Q: The target is the DNA mimic protein DMP19 C-terminal domain-containing protein from Desulfobacterales: MSDDINELLDETFDFCIEQLEEAGDDVFRLSTPIQTVLTVYNAQGIIDNGGFQYFFENDFPQTPPYSFFSDAYRRIGAECAADNIDKAARLFGFENPHLDMEKRQRFLDEISEDEANEDSLFHRLGDEICGDDSVFEKLADYIKQNIQYFRKNNN

The starting nanobody is: QVQLVESGGGSVQPGGSLRLSCVVSGYTLKHIVIGWFRQVPGKGLEWVSGIRTHGGKAYYADSVKGRFTISQDNAKNTVYLQMNSLKPEDTAMYYCAASLNVLNPEGIYDYWGKGTQVTVSS

A model of the two together, with the target as the first chain:
Amino acid sequence: MSDDINELLDETFDFCIEQLEEAGDDVFRLSTPIQTVLTVYNAQGIIDNGGFQYFFENDFPQTPPYSFFSDAYRRIGAECAADNIDKAARLFGFENPHLDMEKRQRFLDEISEDEANEDSLFHRLGDEICGDDSVFEKLADYIKQNIQYFRKNNN
Amino acid sequence: QVQLVESGGGSVQPGGSLRLSCVVSGYTLKHIVIGWFRQVPGKGLEWVSGIRTHGGKAYYADSVKGRFTISQDNAKNTVYLQMNSLKPEDTAMYYCAASLNVLNPEGIYDYWGKGTQVTVSS
């Protein structure tokens, strides 16, 4: 991934974090493009460092459903990644896994303790997007197409 | 790998002050959360404070608000916890920790230091 893309992503994410903090850490108060950058950049960073195991063991403010994340990936054109998040969320086998950390963690513990589950569909879905630079390239293109949302007004 | 090294602990009288330091290595202080936790012997781990690097918003447990200040120096890859008006109940082992989930500073933390002891006694 080029230094130009990294610089754009880093500067844009810093701006989006400033907006989030000014909004009282409520991501739903922010414009859709700012939500998209915050969501994809943070989620992809987590996935790159620990796969779906790490991503799904985290909680997120306002407890959004996992479709909140897959919709954000889809908005930047990362449709395979979005589909994989949706598929993995359904593998928990109970309703609203985003709301029940204890049930989620039990599932995740079972998956991680069984050596045969290293090849599980859950882990393979995450492995397909772990370290996928095309996500960050698509995010950079999305930022350029929506650049007006990522700068302060000079009024 | 991310490594965290705390320093600055020690013994002080009630009402005293200490400044803890957390030096982060193996990762740039960029788009992570650094937090401080403490553990009193015989009790569970308690979150004390957190800060997003590169945004600088600080978060505090109610028990320390107004007395503790978290800050950062990105040039030194260091996060500080300034502890003022210390009380005997602040006596604990203090740990620095890091999280990649910048959207949730009060969430889980994945990387931990070895801790530094703070003792407040009359």

Where do they meet?

A: On a largely helical, acidic surface. Numbering each chain sequentially, CDR1 sits by target D10, D14 and Y41, and CDR2 by target E21 and D25. CDR3 runs across target F13, N42, Y54 and the N58–P61 loop. All structures and binding outcomes here are computed, not measured.

Q: With that as the template, is Y59S/L100T/N101D/D110N worth pursuing?

A: No, it is predicted to bind worse. In CDR3, D101 keeps asparagine's hydrogen bond to target N42 but loses those to target N58 and D59, while S59 lets go of target D25. New hydrogen bonds, including one from T100, apparently don't compensate.

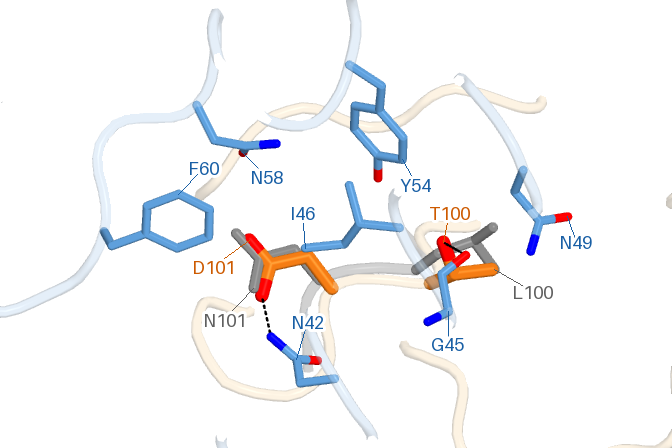
N101D and L100T near target N42, G45 and N58, with old side chains gray, new ones orange and target residues blue. Dashes in these pictures mark polar contacts in a single prediction; the text counts only contacts that most of the models share.

Q: Is binding diminished in the R52Y variant?

A: Yes, predicted binding is diminished. Tyrosine still rests against target I17 but cannot replace arginine's salt bridges to target E21 and D25. This CDR2 position seems to need its charge.

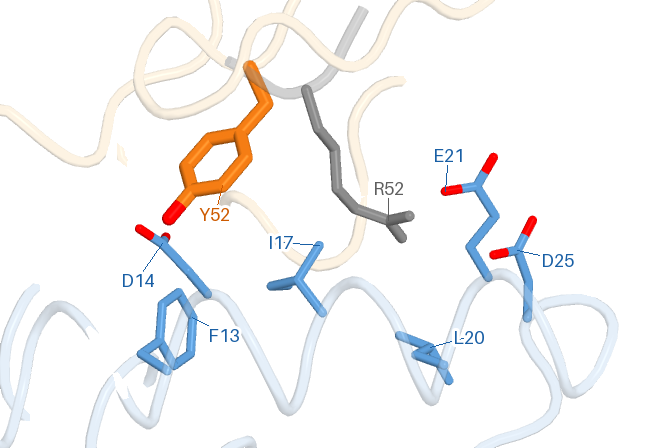
R52Y beside target I17, E21 and D25.

Q: Is H31L/G55V/G56R/N104M an upgrade?

A: No, a large predicted downgrade. L31 still touches target F13 and Y41 but lacks histidine's hydrogen bonds to target D14 and Y41. M104 also loses a bond to the target's D59 backbone, and R56 finds no lasting partner. The blame can't be pinned on one edit.

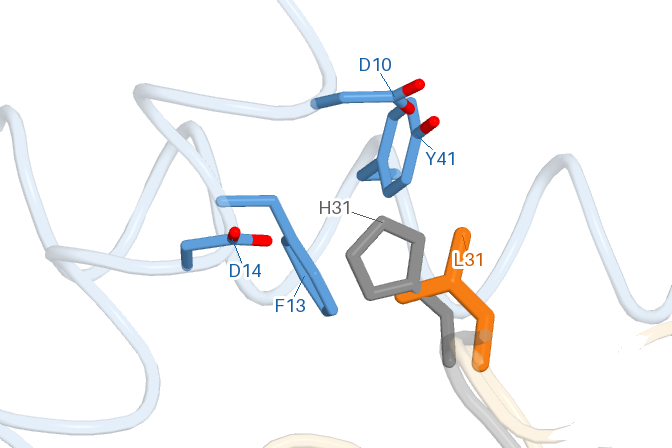
H31L among target D10, F13, D14 and Y41.

Q: Is K57Y/L103F/N104Y/I108H worth pursuing?

A: No, modelled binding is worse. F103 reaches more of the target, including L20, T39 and F60. But Y57 gives up a salt bridge to target D25, and Y104 the hydrogen bond to target D59, which may outweigh the added packing.

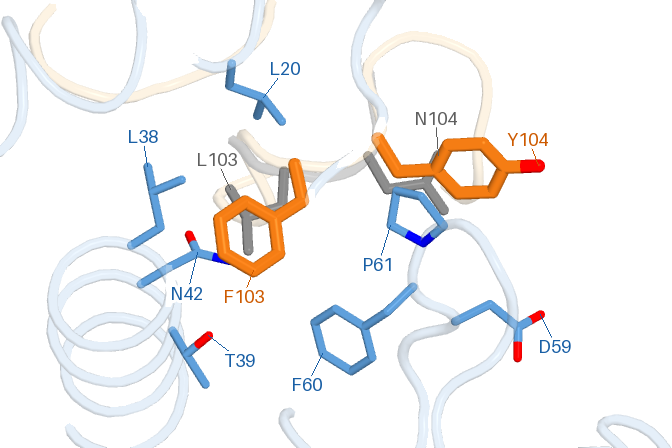
L103F and N104Y near target L38, D59, F60 and P61.

Q: Does Y59K diminish binding?

A: No, it is predicted to be about the same, so the template keeps tyrosine. A hydrogen bond and packing against target D25 become a salt bridge, apparently an even trade.

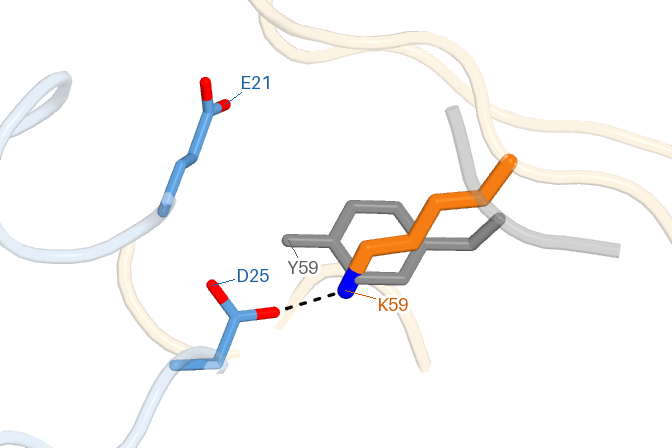
Y59K beside target E21 and D25.

Q: Is N104L an upgrade?

A: More of a sidegrade in the predictions, so N104 stays. Leucine loses the hydrogen bond to the target's D59 backbone but lies along target D59, F60 and P61. That packing may cover the loss.

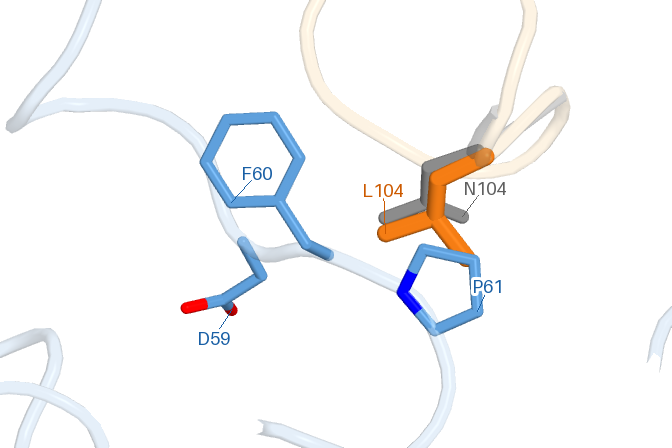
N104L beside target D59, F60 and P61.

Q: Is Y59E/N101T worth pursuing?

A: No, it is predicted to bind far worse. E59 brings a negative charge close to target D25, and T101 loses the hydrogen bonds to target N42, N58 and D59. The nanobody shifts, and its H31 loses hydrogen bonds too. Either edit could be responsible.

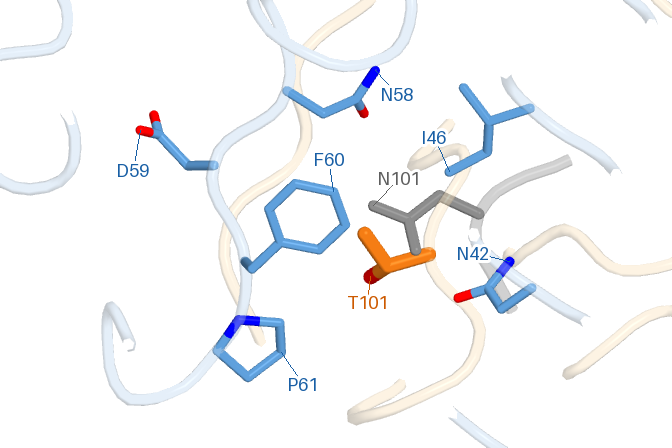
N101T near target N42, N58, D59 and F60.

Q: Is binding diminished in K30R/R52K/V102L/I108L?

A: Yes, greatly, according to the predictions. R30 adds a salt bridge to target D14, but K52 misses target D25, and neither K52 nor L102 retains contact with target I17. Even conservative swaps change reach and shape, which seem to matter here.

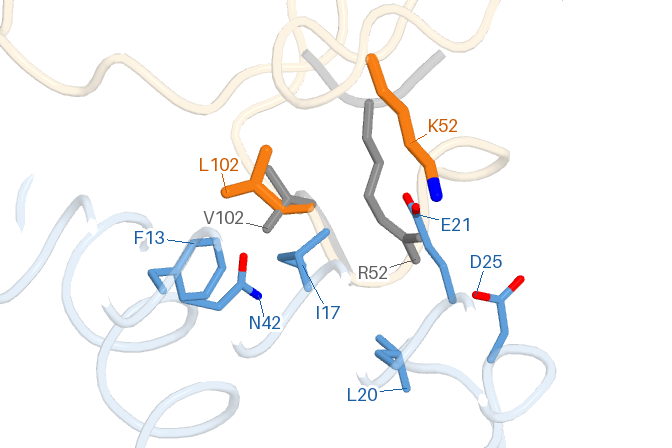
V102L and R52K near target F13, I17, E21 and D25.

Q: Is L100N/D110Q an upgrade?

A: Yes, a predicted upgrade, and it becomes the template. N100 keeps leucine's contacts, adds target I46 and forms hydrogen bonds with target Y54. Q110 gives up aspartate's bond to that tyrosine but removes a negative charge near target E57, probably easing repulsion.

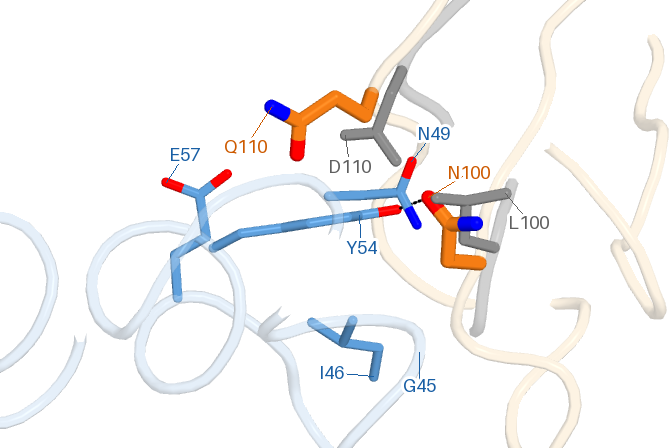
L100N and D110Q near target I46, N49, Y54 and E57.

Q: Is G55N worth pursuing?

A: Not for predicted binding, which hardly changes, so G55 stays. Glycine only grazes target E21, whereas asparagine hydrogen-bonds to it. Meanwhile binder N100 loses a bond to target Y54, perhaps cancelling the gain.

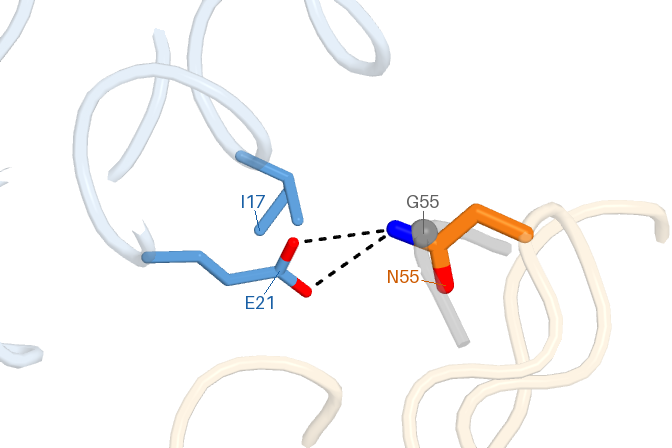
G55N beside target I17 and E21.

Q: Does the reversal Q110D diminish binding?

A: Yes, computed binding is diminished. Aspartate regains its hydrogen bond to target Y54 but again sits near target E57. The like charges seem to cost more than the bond earns, and glutamine stays.

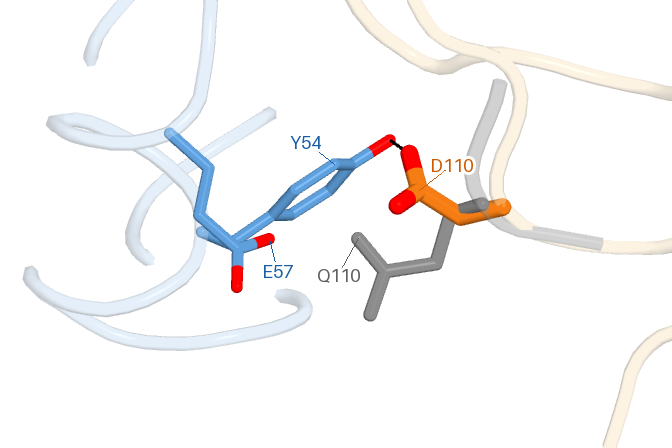
Q110D beside target Y54 and E57.

Q: Is S99L an upgrade?

A: No, a large downgrade in the model. Both side chains merely brush the target, but with leucine, binder N100 and N101 lose backbone-mediated hydrogen bonds to target Y54 and D59. The extra bulk may distort CDR3.

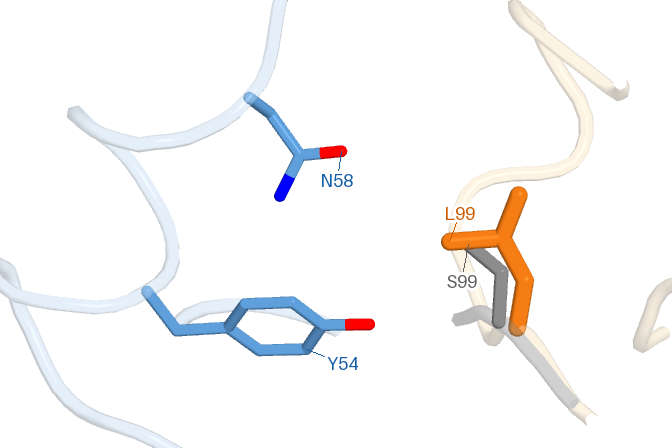
S99L near target Y54 and N58.

Q: Is K30G/K57R worth pursuing?

A: Not for binding, which is predicted to stay level, so the template stands. G30 loses the salt bridge to target D10. R57 preserves the one to target D25 and adds a backbone hydrogen bond to target E21. The effects may be small or may offset each other.

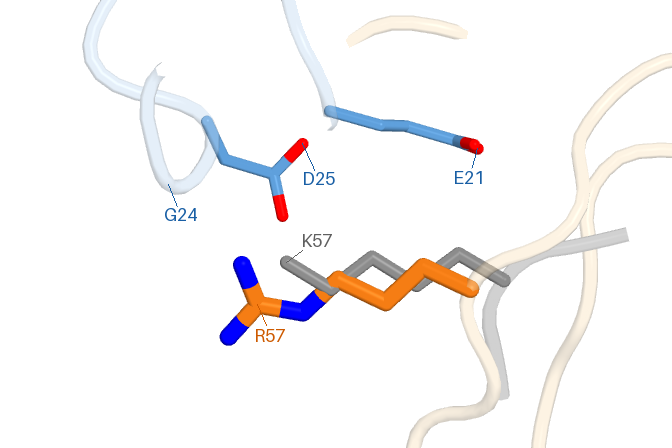
K57R near target E21, G24 and D25.

Q: Is binding diminished in N100Y?

A: No, predicted binding is enhanced, and this becomes the template. Tyrosine exchanges a side-chain hydrogen bond to target Y54 for one to target N49, and extends its packing to target G45. The ring plausibly covers helix surface left open by that glycine.

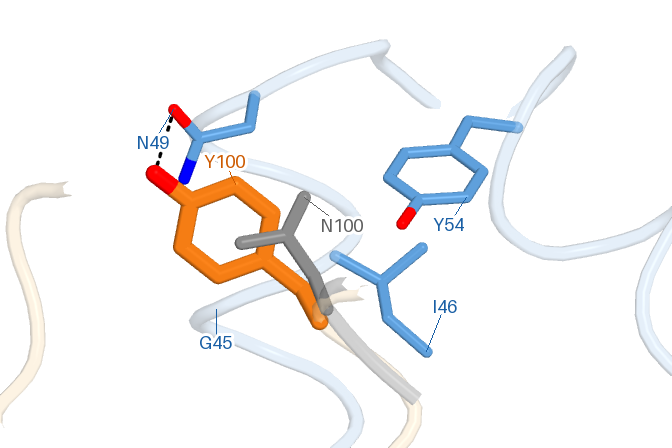
N100Y among target G45, I46, N49 and Y54.

Q: Is L29Q/H31Y/I32Y/G55N an upgrade?

A: Yes, a computed upgrade, and all four edits enter the template. Y31 retains a hydrogen bond to target D14 and adds one to the target's D10 backbone. Q29 leaves target Y41 to bond with target N49, as binder T28 now does, while Y100 loses its bond there. N55 bonds to target E21, and Y32 has no stable contact. The credit can't be divided from this variant alone.

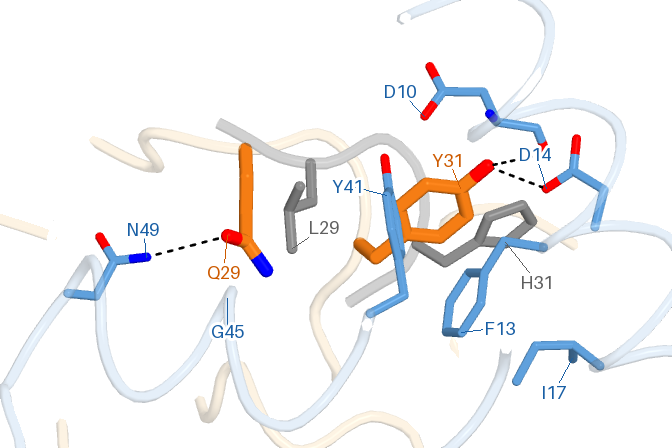
H31Y and L29Q near target D10, D14, Y41 and N49.

Q: Is Y31H/L103F worth pursuing?

A: No, it is expected to bind worse. Histidine loses the bond to the target's D10 backbone and the packing against target D14. F103 again touches more of the target than leucine, but its own effect can't be separated out.

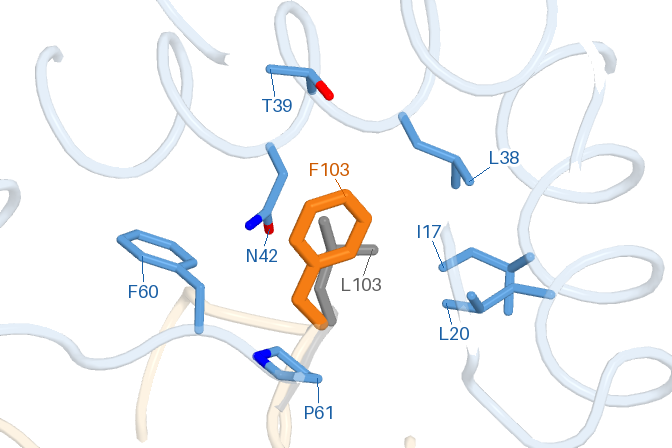
L103F among target L20, L38, T39, N42 and F60.

Q: Does Y31L diminish binding?

A: Yes, predicted binding falls sharply. Leucine keeps only the contact with target F13, losing tyrosine's hydrogen bonds and its packing against target D10, D14 and Y41. This spot seems to suit a ring that can also donate a hydrogen bond.

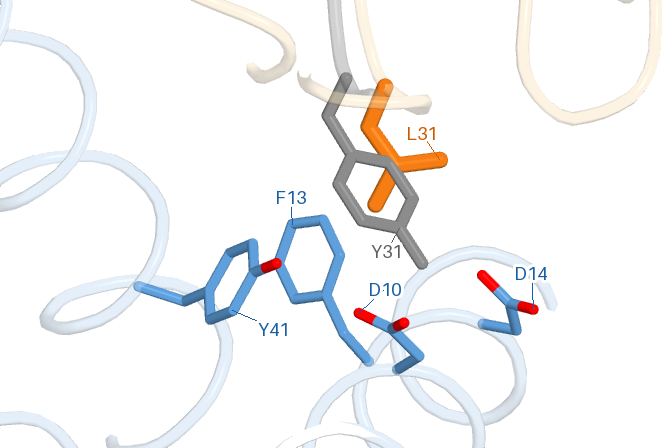
Y31L among target D10, F13, D14 and Y41.

Q: Is I108V an upgrade?

A: No, a predicted sidegrade, so I108 remains. Both side chains lean on target M101, suggesting that isoleucine's extra carbon adds little.

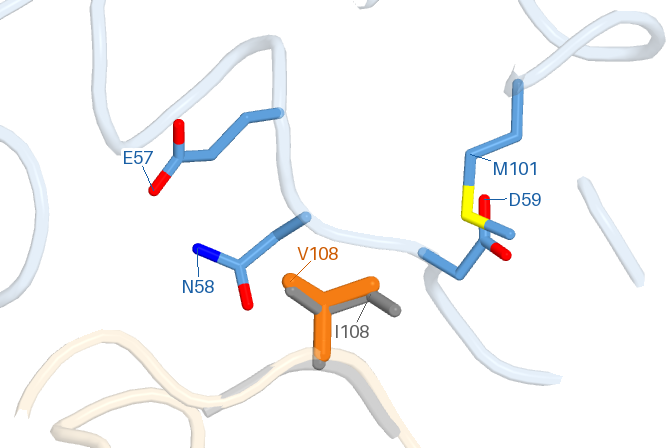
I108V near target E57, N58, D59 and M101.

Q: Which design comes out best overall?

A: The template carrying L29Q/H31Y/I32Y/G55N/L100Y/D110Q. It is predicted to bind far better than the starting nanobody, with a confidently modelled interface. Its sequence is: QVQLVESGGGSVQPGGSLRLSCVVSGYTQKYYVIGWFRQVPGKGLEWVSGIRTHNGKAYYADSVKGRFTISQDNAKNTVYLQMNSLKPEDTAMYYCAASYNVLNPEGIYQYWGKGTQVTVSS

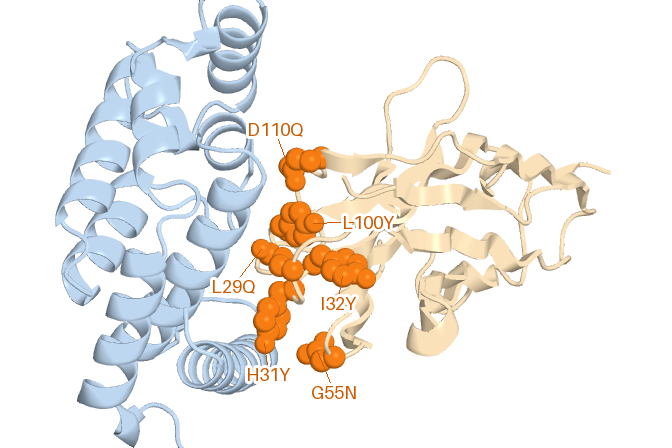
The final complex, with the target pale blue, the binder pale orange and side chains that differ from the start as orange spheres.

Q: What does this target want from a binder?

A: The predictions favor tyrosine at binder position 31, packing and hydrogen bonding around target D10, F13 and D14, and at 100, against target I46 and N49. They favor arginine at 52 for target E21 and D25, and neutral glutamine over aspartate at 110, near target E57. Binder N101 looks worth keeping for its bonds to target N42, N58 and D59, though it is only ever changed alongside other residues.

There is some latitude: binder position 59 accepts tyrosine or lysine, 104 asparagine or leucine, and 108 isoleucine or valine. The predictions argue against leucine at 31, bulk at 99, and acidic side chains facing the target's own acids.